Side-chain swaps in a minibinder against a DUF4258 protein

Target, a DUF4258 domain-containing protein from Planctomycetota: MPWYEFVWNDEIVNHLAEHGVTQDEFEDVLTNGDPDMAAQSRSSDRLIQFGETAEGRRLACVYEMIDDITVLPTTAYDID

Starting 80-residue minibinder: MNYELIKTFYIPINGRELIMEIYKDDKGEFVAVSKGFSKSELKYGAEQAALDLPDEDLDPSPEEKAILNALVAFMDRLNQ

The predicted pose of the binder on its target:
Amino acid sequence: MPWYEFVWNDEIVNHLAEHGVTQDEFEDVLTNGDPDMAAQSRSSDRLIQFGETAEGRRLACVYEMIDDITVLPTTAYDID
Amino acid sequence: MNYELIKTFYIPINGRELIMEIYKDDKGEFVAVSKGFSKSELKYGAEQAALDLPDEDLDPSPEEKAILNALVAFMDRLNQ
């Protein structure tokens, strides 16, 4: 399991809440995911990790890495 | 069934170009199609396309969300 530290600000927390995604759900997807399976954009600093929360919600989580362990969440989407 | 081409992604891979096409069927459902690469390369291509969708906006349009779901369905089909 990856060792991450997350940097949350109110803007991102509120943005995820508008999508019905909690900080815990976002963190669960990344923490339970394999970091080698995250896809890094060729054109930006963004990464995307697909995964499921403990409740079985499937999410696409978008983020940036500030350093080797520090995550800046950007957004998340439900996957139908 | 008639299909309308909605969007095309071009993802460079090892000196070749992976083409991911998004079609809309007569029912308004979106489907992603790509071929000619390995499963891992096709997955990478779909991930890169997904990362390109919400360009500078944090919220995808309804059409962009449908394309994202089609890309995820494409990746799911690779695992069958």
């Amino acid at each position: 399991m990856p060792w991450y530290e997350f940097v949350w600000n109110d803007e991102i927390v509120n943005h995820l809440a508008e999508h019905g995604v909690t900080q815990d759900e976002f963190e669960d997807v990344l923490t339970n995911g394999d970091p080698d399976m995250a896809a890094q954009s060729r054109s930006s600093d963004r990464l995307i990790q697909f995964g499921e929360t403990a409740e079985g919600r499937r999410l696409a989580c978008v983020y940036e890495m500030i350093d080797d362990i520090t995550v800046l969440p950007t957004t998340a989407y439900d996957i139908d | 069934m008639n299909y309308e081409l909605i969007k095309t992604f071009y993802i460079p891979i090892n000196g070749r170009e992976l083409i991911m096409e998004i079609y809309k069927d007569d029912k308004g459902e979106f489907v992603a199609v790509s071929k000619g690469f390995s499963k891992s390369e096709l997955k990478y291509g779909a991930e890169q396309a997904a990362l390109d969708l919400p360009d500078e906006d944090l919220d995808p349009s309804p059409e962009e969300k449908a394309i994202l779901n089609a890309l995820v369905a494409f990746m799911d089909r690779l695992n069958q």

The site lay mainly along the target's strands and adjoining loops. The binder's first helix lay against target residues Ala39 to Arg42 and Arg46 to Ile48, its second helix met Phe50, Arg58 and Tyr77 to Asp80, and the loop between them reached His15, His19 and Tyr77. All structures and binding effects were computed, and confirming them would take experiments. Each swap was made in the binder and compared with the parent, the best design up to that point.

1. The mutant p.Val72His ranked worse. Val72, in the second helix, had packed against target Phe50 and Ile79. The mutant could not be placed reliably on the target, so its contacts were unknown, but a larger, polar ring may have suited this nonpolar patch poorly.

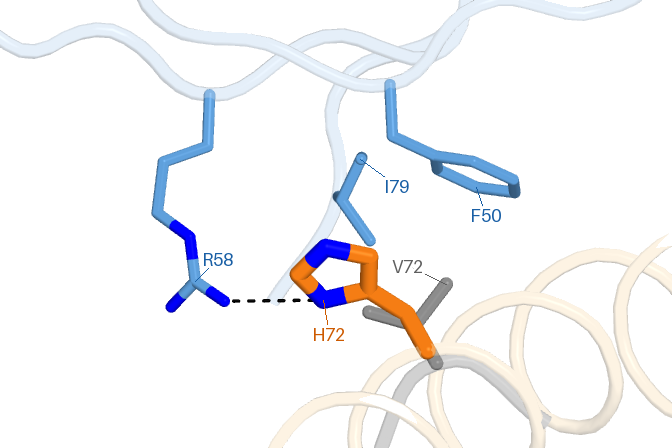
Binder swap p.Val72His, with the old side chain gray, the new one orange, and target Phe50, Arg58 and Ile79 blue. Throughout, dashed lines are the polar contacts of just the one model drawn; the text follows the consensus of the predictions, so the two can differ.

2. In the first helix, p.Glu47Leu was computed to be favorable and became the parent. Glutamate had packed only against target Ala39, whereas leucine also reached Met37, Ala38 and Phe50. Binder Met75 gained contact with Met37 as well. Replacing a charge with a hydrocarbon side chain probably suited this largely nonpolar surface.

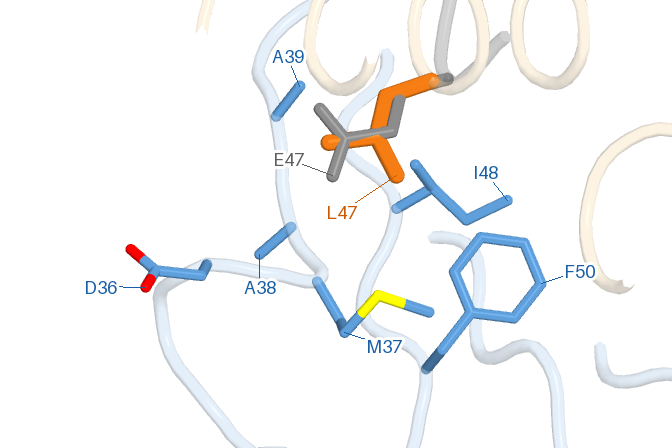
Swap p.Glu47Leu with target Met37, Ala38, Ala39 and Phe50.

3. The swap p.Pro12Gln ranked lower. Proline, in the first strand, had only grazed target Arg42, and glutamine made a backbone hydrogen bond to it. That added bond did not explain the decline.

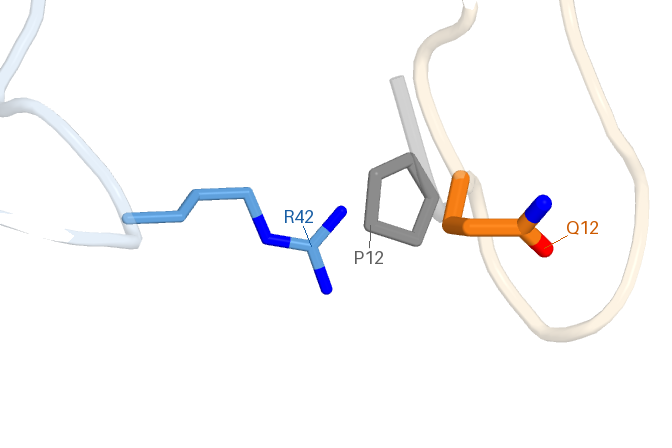
Swap p.Pro12Gln beside target Arg42.

4. With p.Pro54Phe, the design ranked higher and replaced the parent. Proline, in the first helix, had lightly brushed target Arg46. Phenylalanine made a backbone hydrogen bond to Arg46 and packed against Ile48, Val62, Thr75 and Tyr77. Contacts also shifted elsewhere: binder Asp52 gained a salt bridge to target Arg42, while binder Leu58 left target His15. The ring probably covered nonpolar surface that proline could not reach.

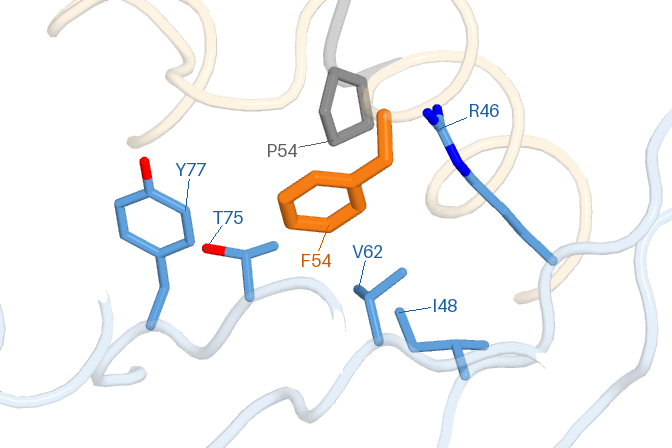
Swap p.Pro54Phe with target Arg46, Ile48, Val62, Thr75 and Tyr77.

5. The mutant p.Leu47Phe ranked below the parent. Phenylalanine touched the same target residues as leucine, Met37 to Ala39 and Phe50, but binder Phe54 lost target Thr75 and binder Lys65 lost target Tyr77. Despite small gains elsewhere, the bulkier ring may have disturbed how the binder sat.

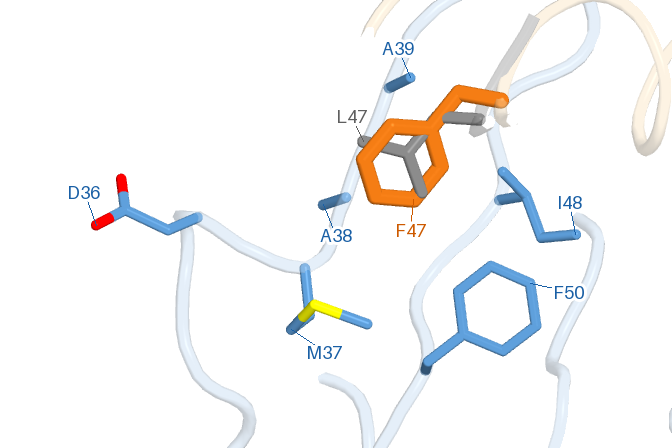
Swap p.Leu47Phe with target Met37, Ala38, Ala39 and Phe50.

6. The swap p.Gln48Thr was computed to be strongly unfavorable. From the first helix, glutamine had hydrogen-bonded to the backbone of target Gln40 and Arg42 and packed against Arg42. Threonine only skimmed target Ala39, and binder Leu47 and Leu51 both lost their packing on that residue. Threonine was probably too short to reach the backbone groups that the glutamine amide had held.

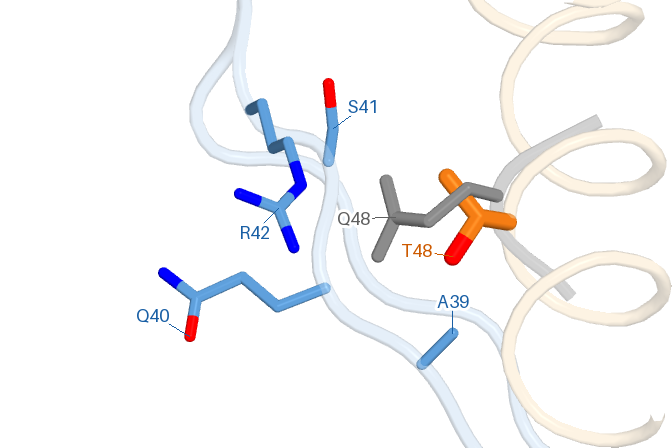
Swap p.Gln48Thr with target Ala39, Gln40, Ser41 and Arg42.

7. In the loop between the helices, p.Asp59Asn left the ranking essentially unchanged, and the parent was kept. Both side chains made only glancing contact with target His15, His19 and Tyr77, suggesting that the charge here mattered little.

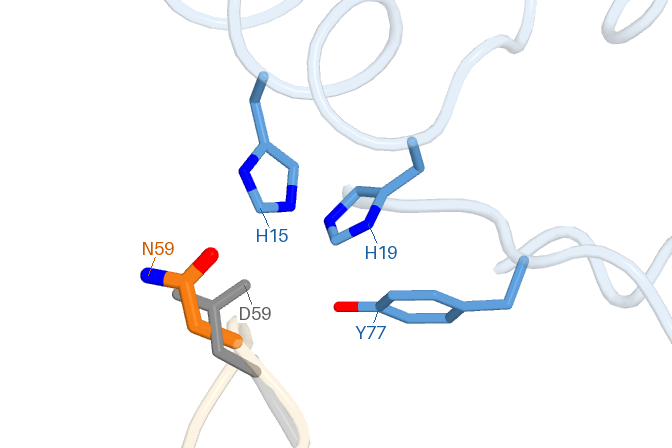
Swap p.Asp59Asn with target His15, His19 and Tyr77.

8. The mutant p.Asp76Glu ranked level with the parent and was not retained. Either acid formed a salt bridge from the second helix to target Arg58, so the pairing apparently tolerated a longer side chain.

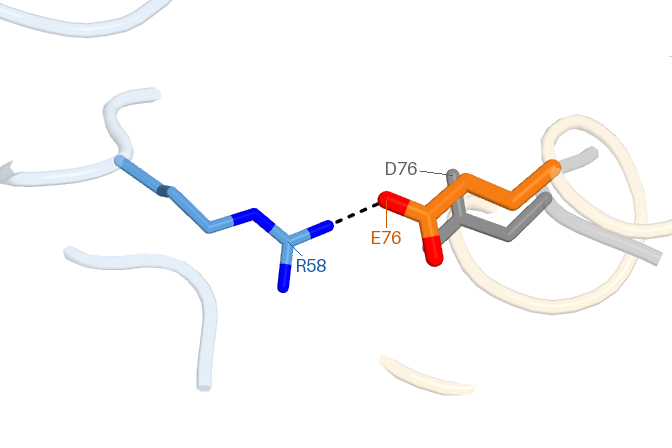
Swap p.Asp76Glu beside target Arg58.

9. The computed effect of p.Tyr10Asp was about neutral, and tyrosine stayed. This first-strand position hydrogen-bonded to target Arg42 through its backbone in both designs, which probably explained why such a different side chain was accepted.

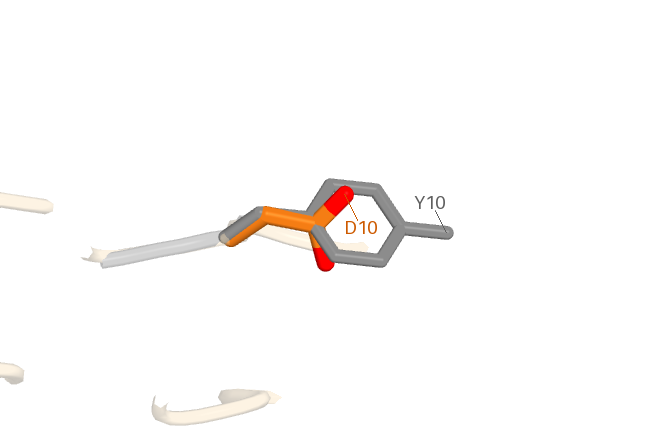
Swap p.Tyr10Asp, with no target residue near enough to be drawn.

10. The swap p.Leu47Pro ranked far worse. Of leucine's partners, target Met37, Ala38, Ala39 and Phe50, proline kept only Ala39. Binder Tyr10 and Phe54 also lost their backbone hydrogen bonds to target Arg42 and Arg46, respectively. Proline has little reach and lacks the amide hydrogen used in helical bonding, so it may have both uncovered the patch and distorted the helix.

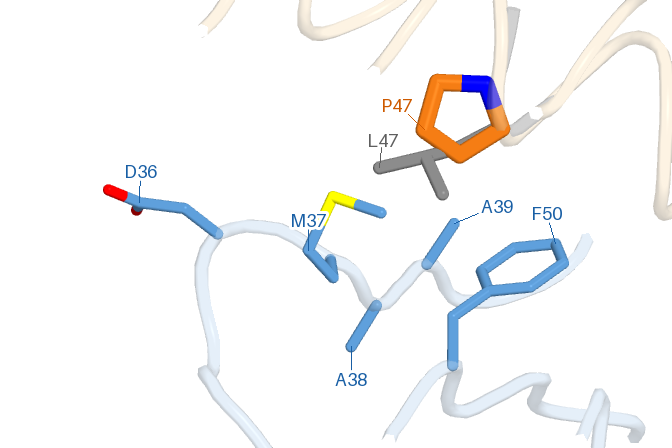
Swap p.Leu47Pro with target Met37, Ala38, Ala39 and Phe50.

11. Little changed in rank with p.Asp55Gln, which was not carried forward. Aspartate, in the first helix, had hydrogen-bonded to target Ser43 and Ser44 and formed a salt bridge with Arg46. Glutamine kept only the bond to Ser43. The lost polar contacts seemed to contribute little, perhaps because water competes for such groups.

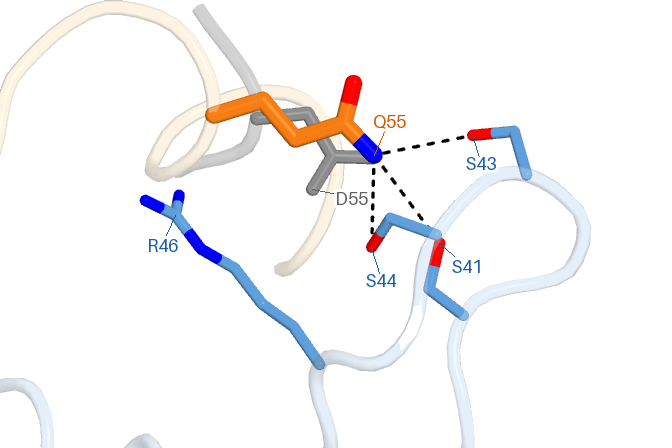
Swap p.Asp55Gln with target Ser43, Ser44 and Arg46.

12. The mutant p.Leu68Ala ranked much lower. Leucine, in the second helix, had packed against target Phe50 and Ile79, whereas alanine made only faint contact with Tyr77. Binder Phe54 and Lys65 also lost packing on target Thr75 and Tyr77, respectively. Trimming the side chain to a methyl group probably left a gap in the nonpolar center of the interface.

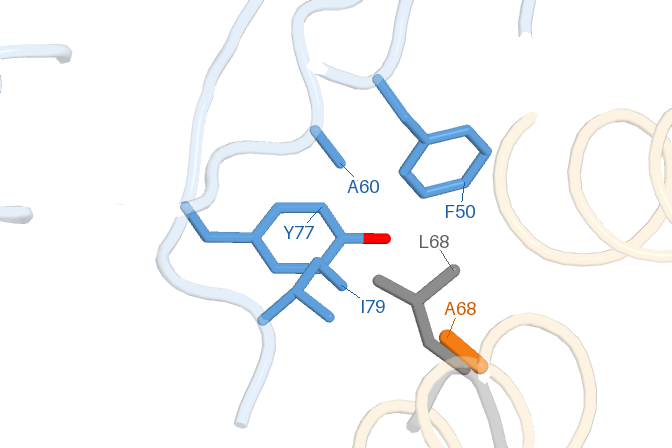
Swap p.Leu68Ala with target Phe50, Ala60, Tyr77 and Ile79.

13. The swap p.Pro60Asp ranked about the same, so the parent stood. This loop proline had packed against target Tyr77, and aspartate instead hydrogen-bonded to His19. Binder Glu64, Lys65 and Leu68 gained contacts with target Tyr77 or Asp78, while binder Leu58 lost target Thr74. The gains and losses may have canceled.

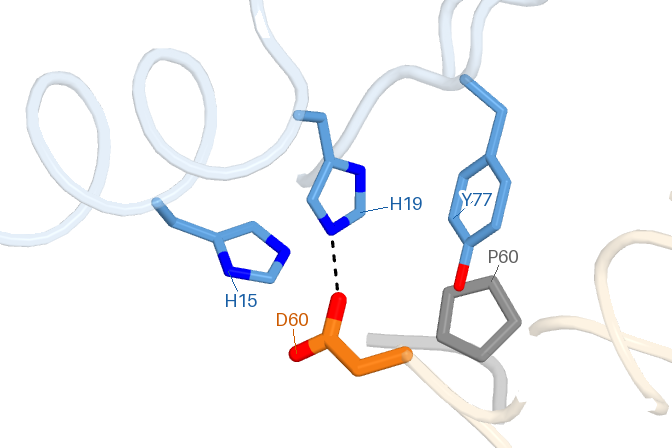
Swap p.Pro60Asp with target His15, His19 and Tyr77, the old binder overlaid on the new pose.

14. At the same position, p.Pro60Leu was computed to be strongly favorable and became the parent. Leucine kept the packing against target Tyr77 and added a backbone hydrogen bond to it. Binder Leu58 gained packing on target Thr75, and binder Lys65 bonded to the backbone of target Asp78. Meanwhile, binder Phe54 lost target Ile48, and binder Asp55 lost target Ser44 and Arg46. Removing proline frees a backbone amide, but aspartate had done so without benefit, so the gain probably required nonpolar packing as well.

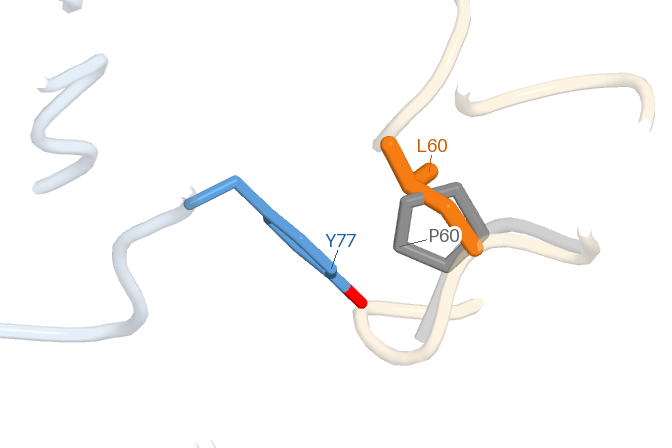
Swap p.Pro60Leu beside target Tyr77.

15. The charge reversal p.Lys65Glu made no clear difference to the ranking and was not kept. Lysine, in the second helix, had packed against target Tyr77, hydrogen-bonded to the backbone of Asp78 and formed a salt bridge with Asp80. Glutamate retained only the packing, and binder Asn69 lost a hydrogen bond to target Asp80. These polar contacts near the target's chain end appeared dispensable.

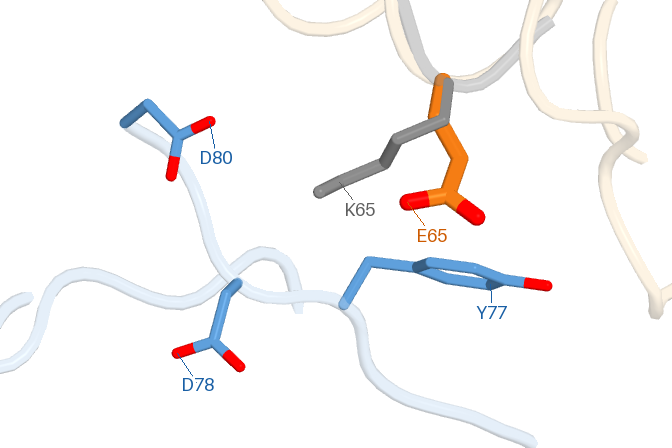
Swap p.Lys65Glu with target Tyr77, Asp78 and Asp80.

16. The mutant p.Asp52Glu ranked on a par with the parent, which remained in place. Aspartate, in the first helix, had formed a salt bridge with target Arg42, while glutamate found no stable partner on the target. The bridge therefore seemed to add little to predicted binding.

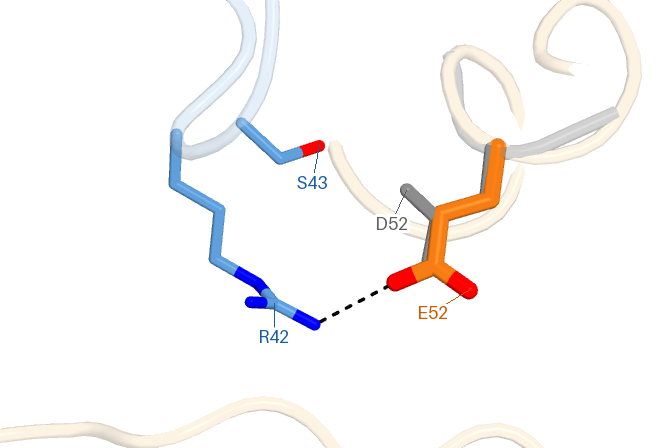
Swap p.Asp52Glu with target Arg42 and Ser43.

The best design carried p.Glu47Leu, p.Pro54Phe and p.Pro60Leu. It ranked far above the starting design, and its interface was predicted with confidence.

Final sequence: MNYELIKTFYIPINGRELIMEIYKDDKGEFVAVSKGFSKSELKYGALQAALDLFDEDLDLSPEEKAILNALVAFMDRLNQ

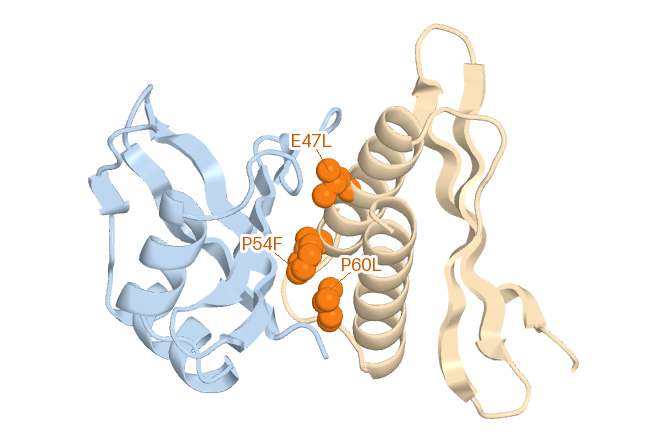
The final complex, with the target pale blue, the binder pale orange and the side chains that differ from the start as orange spheres.

The predictions favored well-fitted nonpolar side chains along the target's strands. Around target Phe50, they preferred leucine at binder position 47, reaching Met37 to Ala39, and leucine at 68 and valine at 72, both reaching Ile79. Around target Tyr77, they preferred phenylalanine at binder position 54 and leucine at 60, the latter combining packing with a backbone hydrogen bond. Binder Leu51, Leu58 and Met75 added packing but were not varied. The clearest polar preference was for binder Gln48, whose amide reached the backbone of target Gln40 and Arg42.

The predictions disfavored glutamate, phenylalanine and especially proline at binder position 47, shorter side chains at 48 and 68, histidine at 72 and glutamine in place of Pro12. The swaps tried at binder positions 10, 52, 55, 59, 65 and 76 had little computed effect, even where a salt bridge was lost, although only acids were tried opposite target Arg58. Overall, the predictions favored close packing and bonds to the target's backbone over additional charge pairs.